The binder, an antibody Fv, covered a mostly helical surface of an HTH lysR-type domain-containing protein from Burkholderiales. Aromatic side chains lay there among arginines and a lysine, alongside a largely hydrophobic stretch at the C-terminus.

Target: MSPGFSYRHLYYFWVVAKEGGMARAAERLGMAVQTVSTQVRELERSLGYALLKPAGRGVVLTDAGLAAMRQAEQIFQRACQKFCV

Starting Fv: VH: QVQLQESGPGLVKPSETLSLTCTVSGGSSSNLYWSWVRQPPGKGLEWIGYISDSGNTNYNPSLKSRLTISVDMSKSQFSLTLSSATAADTAVYYCARIMPEGLGPTMEYWGQGTLVTVSS VL: DIVMTQSPLSLPVTPGEPASISCRSSQSLQLLDGFYLLAWYLQKPGQSPQLLIYLADLRASGVPDRFSGSGSGTDFTLKISRVEAEDVGVYYCMQALQPPYTFGQGTRLEIK

Predicted starting complex, target first:
Amino acid sequence: MSPGFSYRHLYYFWVVAKEGGMARAAERLGMAVQTVSTQVRELERSLGYALLKPAGRGVVLTDAGLAAMRQAEQIFQRACQKFCV
Amino acid sequence: QVQLQESGPGLVKPSETLSLTCTVSGGSSSNLYWSWVRQPPGKGLEWIGYISDSGNTNYNPSLKSRLTISVDMSKSQFSLTLSSATAADTAVYYCARIMPEGLGPTMEYWGQGTLVTVSS
Amino acid sequence: DIVMTQSPLSLPVTPGEPASISCRSSQSLQLLDGFYLLAWYLQKPGQSPQLLIYLADLRASGVPDRFSGSGSGTDFTLKISRVEAEDVGVYYCMQALQPPYTFGQGTRLEIK
């Protein structure tokens, strides 16, 4: 069964969460901020949950965002460990 | 930002141990991986190995029997030793930081490199 | 070992014109659907290598948008839309999928 989301959308969300904001993630990815934001919104649409919420001038993870971040870390950080042995 | 600098003797005699240290400054993250790469003069790049902040290593099999990579987090340093040096080990040695976002050992920040010559 | 083969090995280019460098791997570099562990580096004369592209198509921080990567499976391409004098150097592809991690033999880009 295919996942209900794009691995690419999850990857962009993972970078946003690690950087702590859309602008920092966009700079890291060499992408426009609006493009990064669109990719994260597509993930939220596919999952049916908001993953980010406003916090001052930036964003923080929702409860669903924390769960998605844990899943993203398992998928993406473990890839290196899987192939680096 | 993050800066890496290689240091160590530029001349090593055959059969002796090649030893280098990479000093890291400007970084703040934990759970990172650090790599060594070498380049013989006028030739291409060869991956040597990497080490994590917790001491987990992976070595190029072609060098594994002679190679030790270690890390000292209290000094922000990681080190390379290559025993039984030969002329084939003459190269510019680079240290580098592996970027987690690359999902494999893609090296984002590189030191300036240091030439090590193995010669009588 | 995964062998990385680059072509051409020497690439003279007129300033302002495009350039294209090919890299082929002896086996697939796929990690996940849509993820290929292929990086491109530039080594300018007298300098350390610098990362240009990772995951086959993502630009590293600070890399101009005239650089783009593409490809999948075993065939990858680096393109420079308009070559500038500062782009001179040796370009290396690298596979980051499995040890030993290996580089292509390099493509020397020169201004003619």

Every structure and effect on binding described here was computed rather than measured. Numbering runs sequentially along each chain. Binder residues carry a VH or VL label, and unlabelled residues belong to the target.

## Trial 1: CDR-H3 and CDR-L1

VH E101K reversed a charge that paired with R28, while VL D33N and VL G34I changed residues that grazed Y7 and R8, respectively. Predicted affinity fell steeply, so the starting Fv remained the parent sequence, the best so far. The variant could not be placed reliably, though a lysine facing K18 and R28 was a plausible liability.

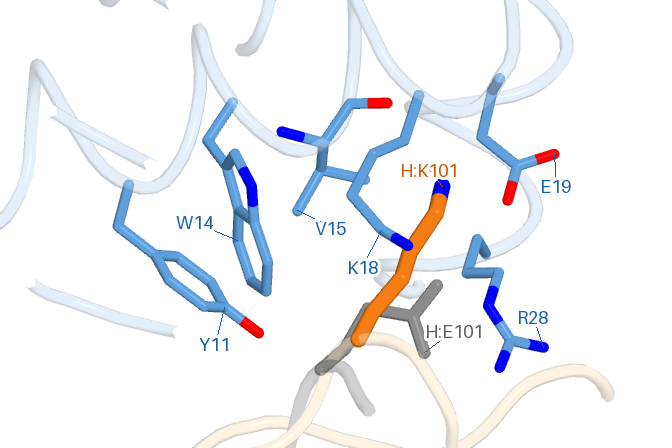
VH E101K overlaid on the parent's pose near Y11, K18, E19 and R28, with the old side chain gray, the new one orange and target residues blue. Each close-up shows one of several predicted models, with close polar atoms joined by dashes; the description keeps to bonds found in a majority of the models.

## Trial 2: CDR-L1 and CDR-L2

VL L31Y replaced a leucine resting against A79 and F83, and VL D57E lengthened the acid paired with R8. Predicted affinity rose, and both replacements were carried forward. The tyrosine hydrogen-bonded to the I75 backbone and lay against R78, while the glutamate kept the salt bridge. The Fv also shifted, bringing VH Y33 onto A79 and C80, and VH Y50 onto A79. The new hydrogen bond and broader VH contact may both have helped.

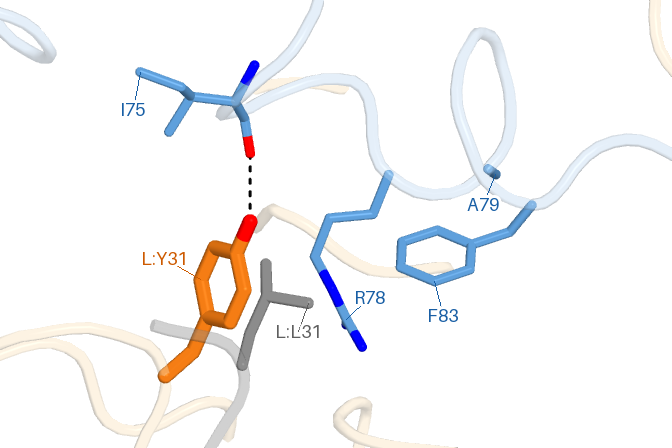
VL L31Y beside I75, R78, A79 and F83.

## Trial 3: VH loops and VL framework

VH N56D altered a contact with C84, VH L103Y enlarged a leucine nestled among Y11, W14 and F76, and VL Y54T removed a ring skimming Y11, R28 and L29. A large fall in predicted affinity ruled the set out. No dependable complex emerged, so crowding among the target's aromatics was only one possible cause.

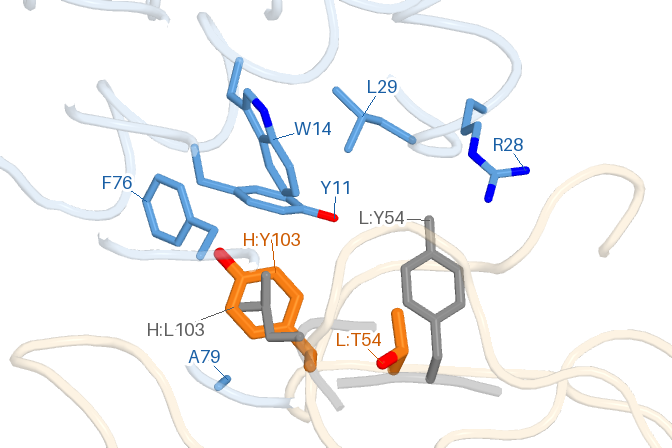
VH L103Y and VL Y54T with Y11, W14, R28, L29 and F76.

## Trial 4: Two VL aromatics

VL F35L trimmed a side chain touching Y7, R8, Y11 and F76, and VL Y101V replaced one with no consistent partner. Predicted affinity fell, and the parent sequence stood. The leucine no longer reached Y11, while the valine met F83. Elsewhere, VH E101 lost a salt bridge to K18 and VH L103 a backbone hydrogen bond to R78, perhaps outweighing some new packing.

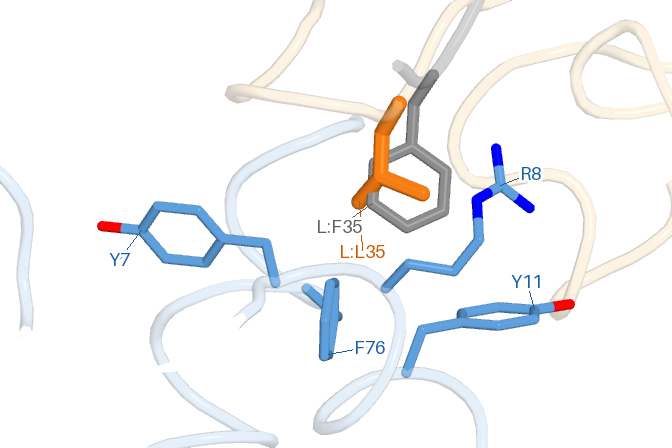
VL F35L among Y7, R8, Y11 and F76.

## Trial 5: CDR-H2 and CDR-L1

VH N56G removed a side chain lying against C84, VH T57Y enlarged one brushing V85, and VL L37Y enlarged one touching R78. The variant was dropped after predicted affinity fell sharply. Its placement was too uncertain for contacts to explain why.

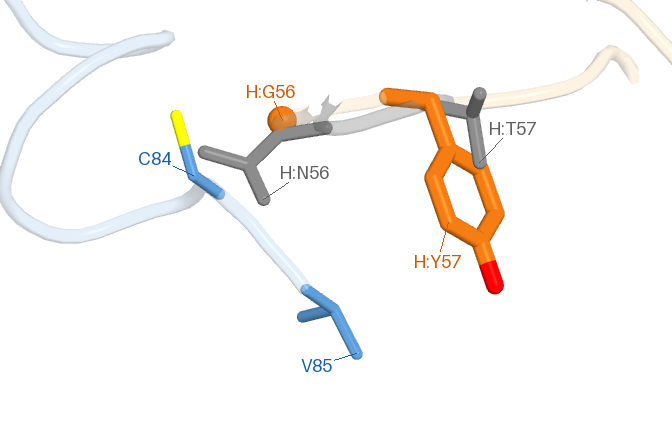
VH T57Y and VH N56G overlaid on the parent's pose near C84 and V85.

## Trial 6: Three aromatic positions

VH Y50I replaced the tyrosine on A79, VL F35L again removed the ring against Y7, R8, Y11 and F76, and VL Y54F took the hydroxyl from a ring just within reach of Y11, R28 and L29. Predicted affinity rose, making this the parent sequence.

In a shifted pose, VH I50 met C84, VL F54 met L29, and VH Y33 and VH N56 reached V85. VL L35 again gave up Y11. Since that replacement had also accompanied a fall, the gain may have come from its companions and the new nonpolar contacts.

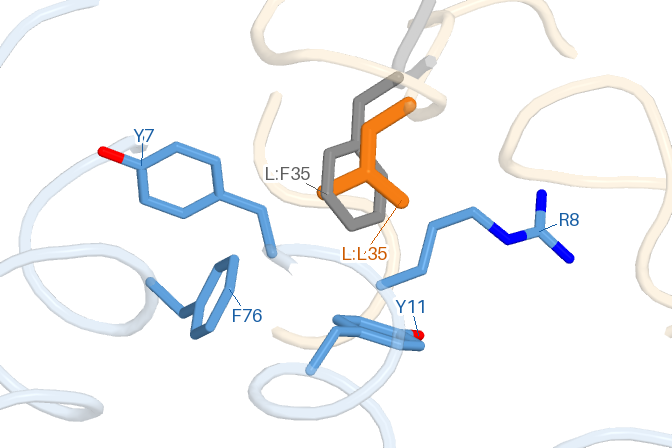
VL F35L facing Y7, R8, Y11 and F76.

## Trial 7: Two VL leucines

VL L32N and VL L58S put polar groups where leucines touched Y7 and Y11, respectively. Predicted affinity fell a long way, and neither was kept. The asparagine still reached Y7, but the serine left Y11 and only brushed Y12 and L29. Poorer hydrophobic cover for the target's tyrosines was the likely cost.

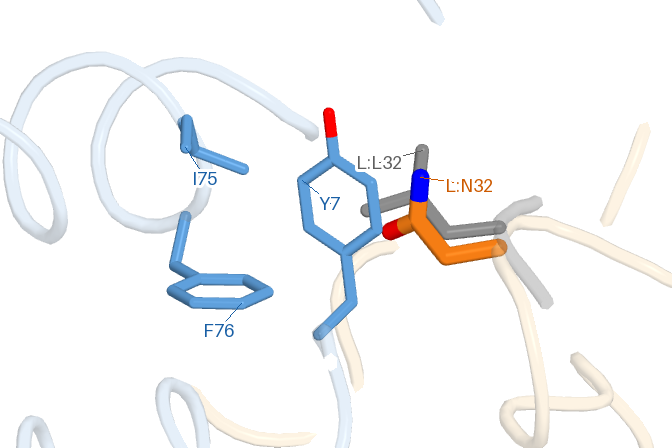
VL L32N near Y7, I75 and F76.

## Trial 8: A proline and an acid

VH P100Q replaced a proline in marginal contact with W14 and R28, and VL E57D restored the original partner of R8. With a rise in predicted affinity, both entered the parent sequence. The glutamine lay against W14 and Q77 and hydrogen-bonded to K18, while the aspartate retained the salt bridge. The reach of a neutral amide plausibly suited this partly aromatic, partly basic site, although neither replacement was tested alone.

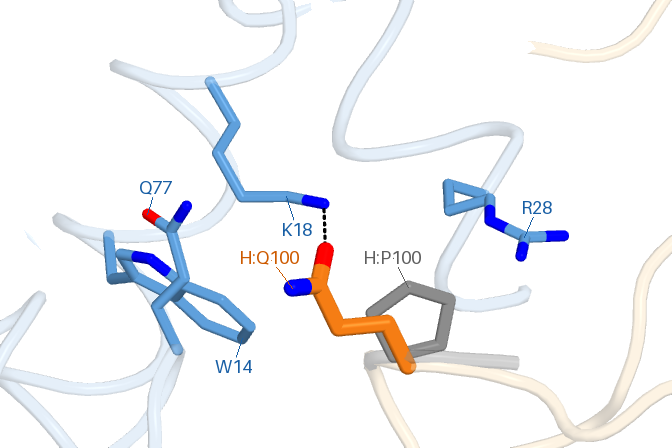
VH P100Q with W14, K18, R28 and Q77.

## Trial 9: Near C84, R28 and L29

VH N58I removed an amide bonded to the C84 backbone, VH M99L replaced a methionine lying along R28, and VL F54Y returned a hydroxyl to the ring on L29. Predicted affinity fell heavily, leaving the parent sequence unchanged. The isoleucine touched F83, C84 and V85 but could not supply the hydrogen bond, and the leucine scarcely reached R28. VH Q100 also lost W14 and K18. A new bond from the tyrosine to the R28 backbone apparently could not compensate.

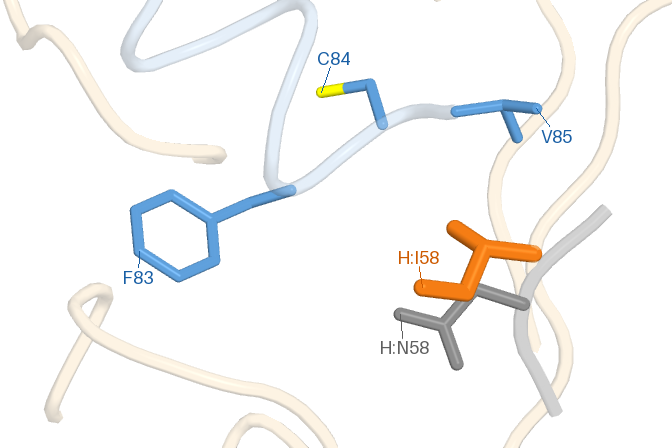
VH N58I beside F83, C84 and V85.

## Trial 10: VH positions 50 and 101

VH I50F enlarged the residue on C84, and VH E101K reversed the acid that bridged K18 and R28 but sat close to E19. The pair was discarded on a steep fall in predicted affinity. The lysine paired with E19, the phenylalanine met F83 instead of C84, and VH N58 lost its bond to C84. Pairing with E19 seemed a poor exchange for the original polar contacts.

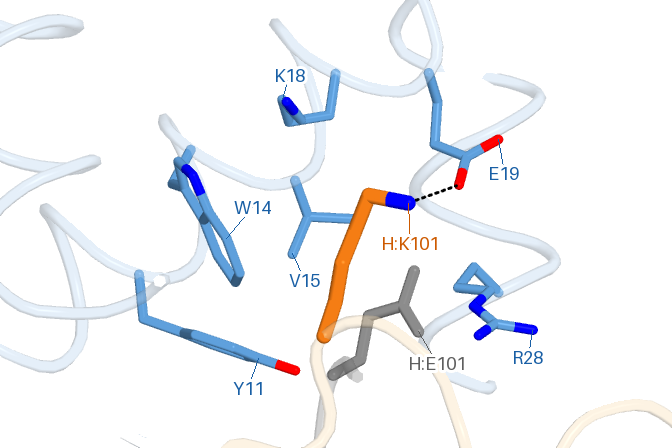
VH E101K among Y11, W14, K18, E19 and R28.

## Trial 11: The CDR-H3 tip

VH Q100K replaced the glutamine on W14, K18 and Q77, and VH E101Y the acid between K18 and R28. VH L103R replaced the leucine among the aromatics, whose backbone bonded to that of C80. Predicted affinity fell far below that of the parent sequence, which was retained. The lysine made little contact, and the tyrosine, though broadly packed and bonded to E19, formed no salt bridges. The arginine left the aromatic cluster for F83 and the R78 backbone. A more positive loop probably suited this basic surface badly.

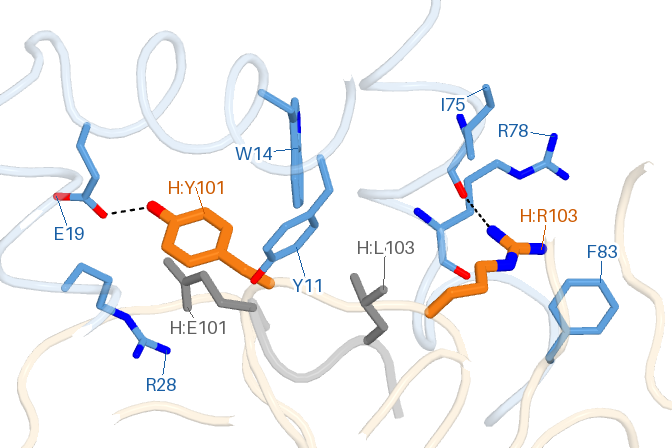
VH E101Y and VH L103R with Y11, W14, E19, R28, R78 and F83.

## Trial 12: Across three loops

VH Y33N removed a ring covering C80, C84 and V85, VH E108L removed another acid paired with R28, and VL L58R put a charge where leucine touched Y11 and M31. The fall in predicted affinity was large, and none was adopted. No trustworthy pose was obtained, but the loss of both packing and a salt bridge was a reasonable suspicion.

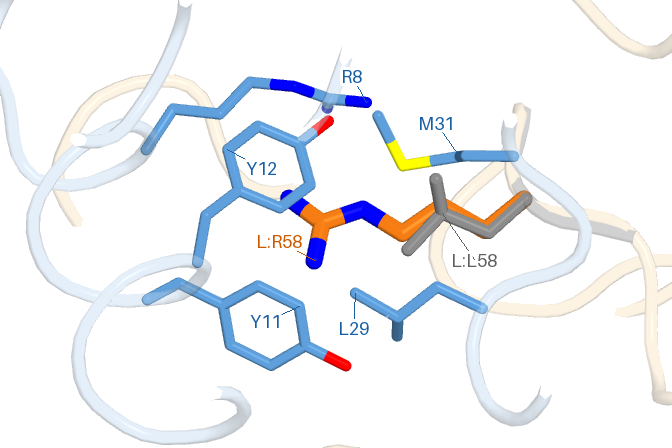
VL L58R overlaid on the parent's pose near R8, Y11, Y12, L29 and M31.

## Trial 13: Along CDR-H3

VH I98V shortened a side chain touching C84, while VH E101R and VH E108G removed both acidic partners of R28. Predicted affinity fell sharply, and the set was rejected. Neither valine nor glycine held a lasting contact, and the arginine sat near K18 and R28, where repulsion was likely. The Fv shifted, gaining a salt bridge from VH R97 to E27 but losing contacts with C80 and C84.

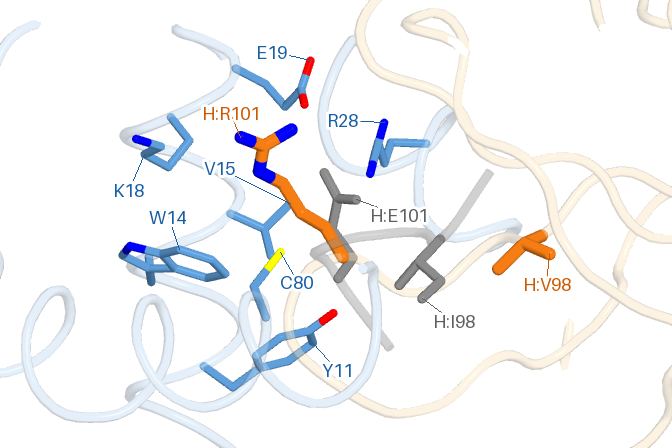
VH E101R and VH I98V with Y11, W14, K18, R28 and C80.

## Trial 14: CDR-H1 and CDR-H3

VH Y33L changed the ring over C80, C84 and V85, while VH Q100K and VH E101Y again replaced the partners of K18. Predicted affinity fell, so the parent sequence stayed. The leucine touched F83 and C84, the lysine was largely disengaged, and the tyrosine traded salt bridges for packing and a bond to E19. The fall was milder than in trial 11, possibly because VH L103 remained.

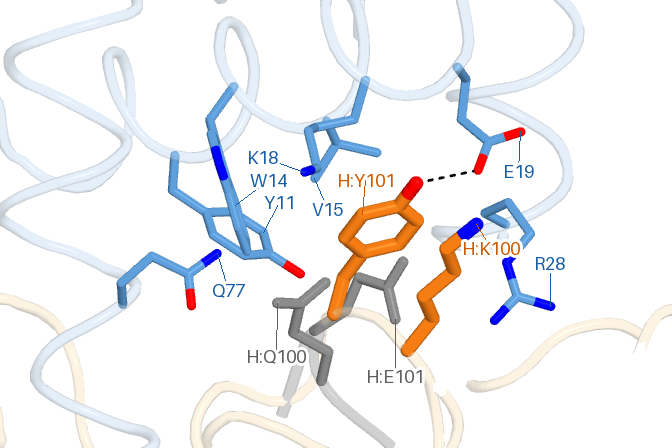
VH E101Y and VH Q100K near W14, K18, E19, R28 and Q77.

## Trial 15: Two prolines

VH I98P replaced a residue on C84, and VL L58P one on Y11 and M31. Neither survived, as predicted affinity fell. The VH proline had no stable partner, the VL proline met L29 instead, and VL L37 and VL L97 came away from F83. Lost hydrophobic contact probably outweighed new hydrogen bonds to the Q81 and L29 backbones.

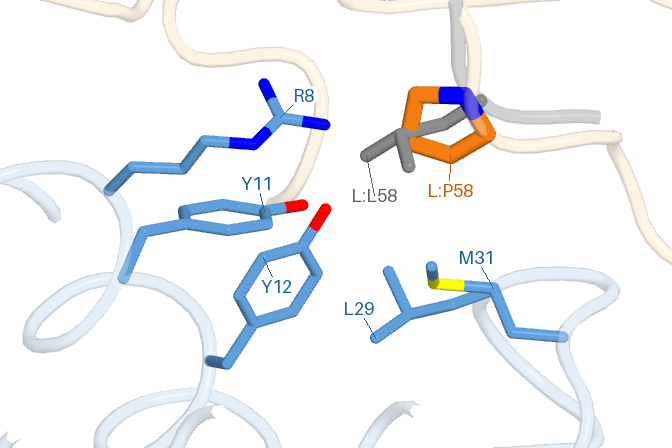
VL L58P beside R8, Y11, Y12, L29 and M31.

## Trial 16: Around the target's arginines

VH E108Y and VL D57L removed acids paired with R28 and R8, respectively, and VL L58Q replaced the leucine on Y11 and M31. The result was a fall in predicted affinity, and the parent sequence held. The tyrosine found no regular partner, while the new leucine lay along R8. The glutamine hydrogen-bonded to R8, Y12 and the L29 backbone, perhaps only partly repaying the lost salt bridges.

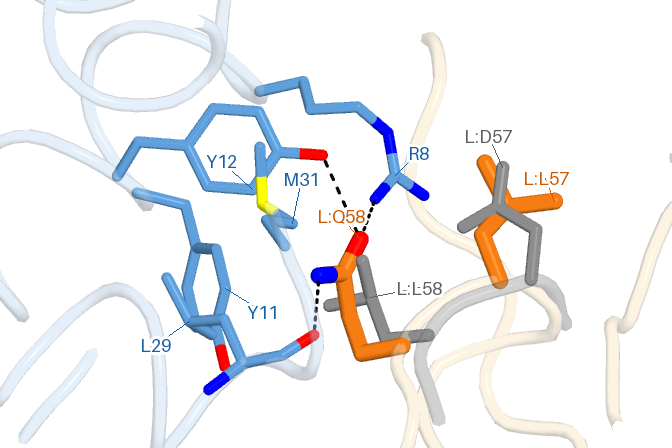
VL L58Q and VL D57L with R8, Y11, Y12, L29 and M31.

## Trial 17: CDR-H3 and CDR-L3

VH L103Y enlarged the leucine against Y11, W14, F76 and A79, and VL Y101L replaced a tyrosine by then bonded to the F83 backbone. Predicted affinity fell, and both were set aside. The new tyrosine lacked the W14 contact and the backbone bond to C80, and the new leucine simply rested on F83. VH N58 switched its hydrogen bond from C84 to F83, suggesting a less favorable seating of the target's C-terminus.

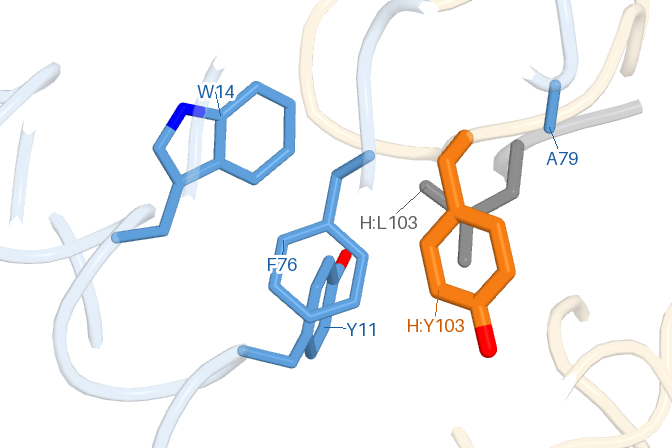
VH L103Y among Y11, W14, F76 and A79.

## What the predictions favored

The best design came from trial 8, with predicted affinity far above the start and a confidently modelled interface. It carried VH Y50I, VH P100Q, VL L31Y, VL F35L and VL Y54F.

Final Fv: VH: QVQLQESGPGLVKPSETLSLTCTVSGGSSSNLYWSWVRQPPGKGLEWIGIISDSGNTNYNPSLKSRLTISVDMSKSQFSLTLSSATAADTAVYYCARIMQEGLGPTMEYWGQGTLVTVSS VL: DIVMTQSPLSLPVTPGEPASISCRSSQSLQYLDGLYLLAWYLQKPGQSPQLLIFLADLRASGVPDRFSGSGSGTDFTLKISRVEAEDVGVYYCMQALQPPYTFGQGTRLEIK

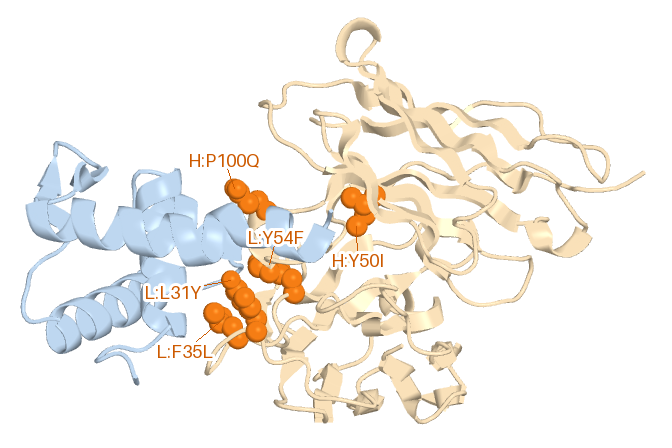
The whole final complex, with the target pale blue, the binder pale orange and side chains that differ from the start as orange spheres.

Because replacements always came in groups, preferences at single positions remained inferences. The predictions favored acids facing the target's basic residues: VH E101 at K18 and R28, VH E108 at R28, and either aspartate or glutamate at VL position 57 for R8. They favored nonpolar side chains over the hydrophobic patches, with VH L103 among Y11, W14 and F76, VL L32, VL L35 and VL L58 around Y7 and Y11, and VL F54 on L29. At the C-terminus, VH Y33, VH I50 and VH I98 gathered around C84, and VL L37 and VL L97 covered F83.

Neutral hydrogen-bonding side chains completed the favored interface, with VH Q100 reaching K18, and VL Y31, VL Y101 and VH N58 holding the backbones of I75, F83 and C84, respectively. The predictions argued against adding positive charge to the CDR-H3 tip, removing the paired acids, enlarging VH L103, or exchanging the leucines on Y7 and Y11 for polar residues or proline, even when new contacts appeared in return.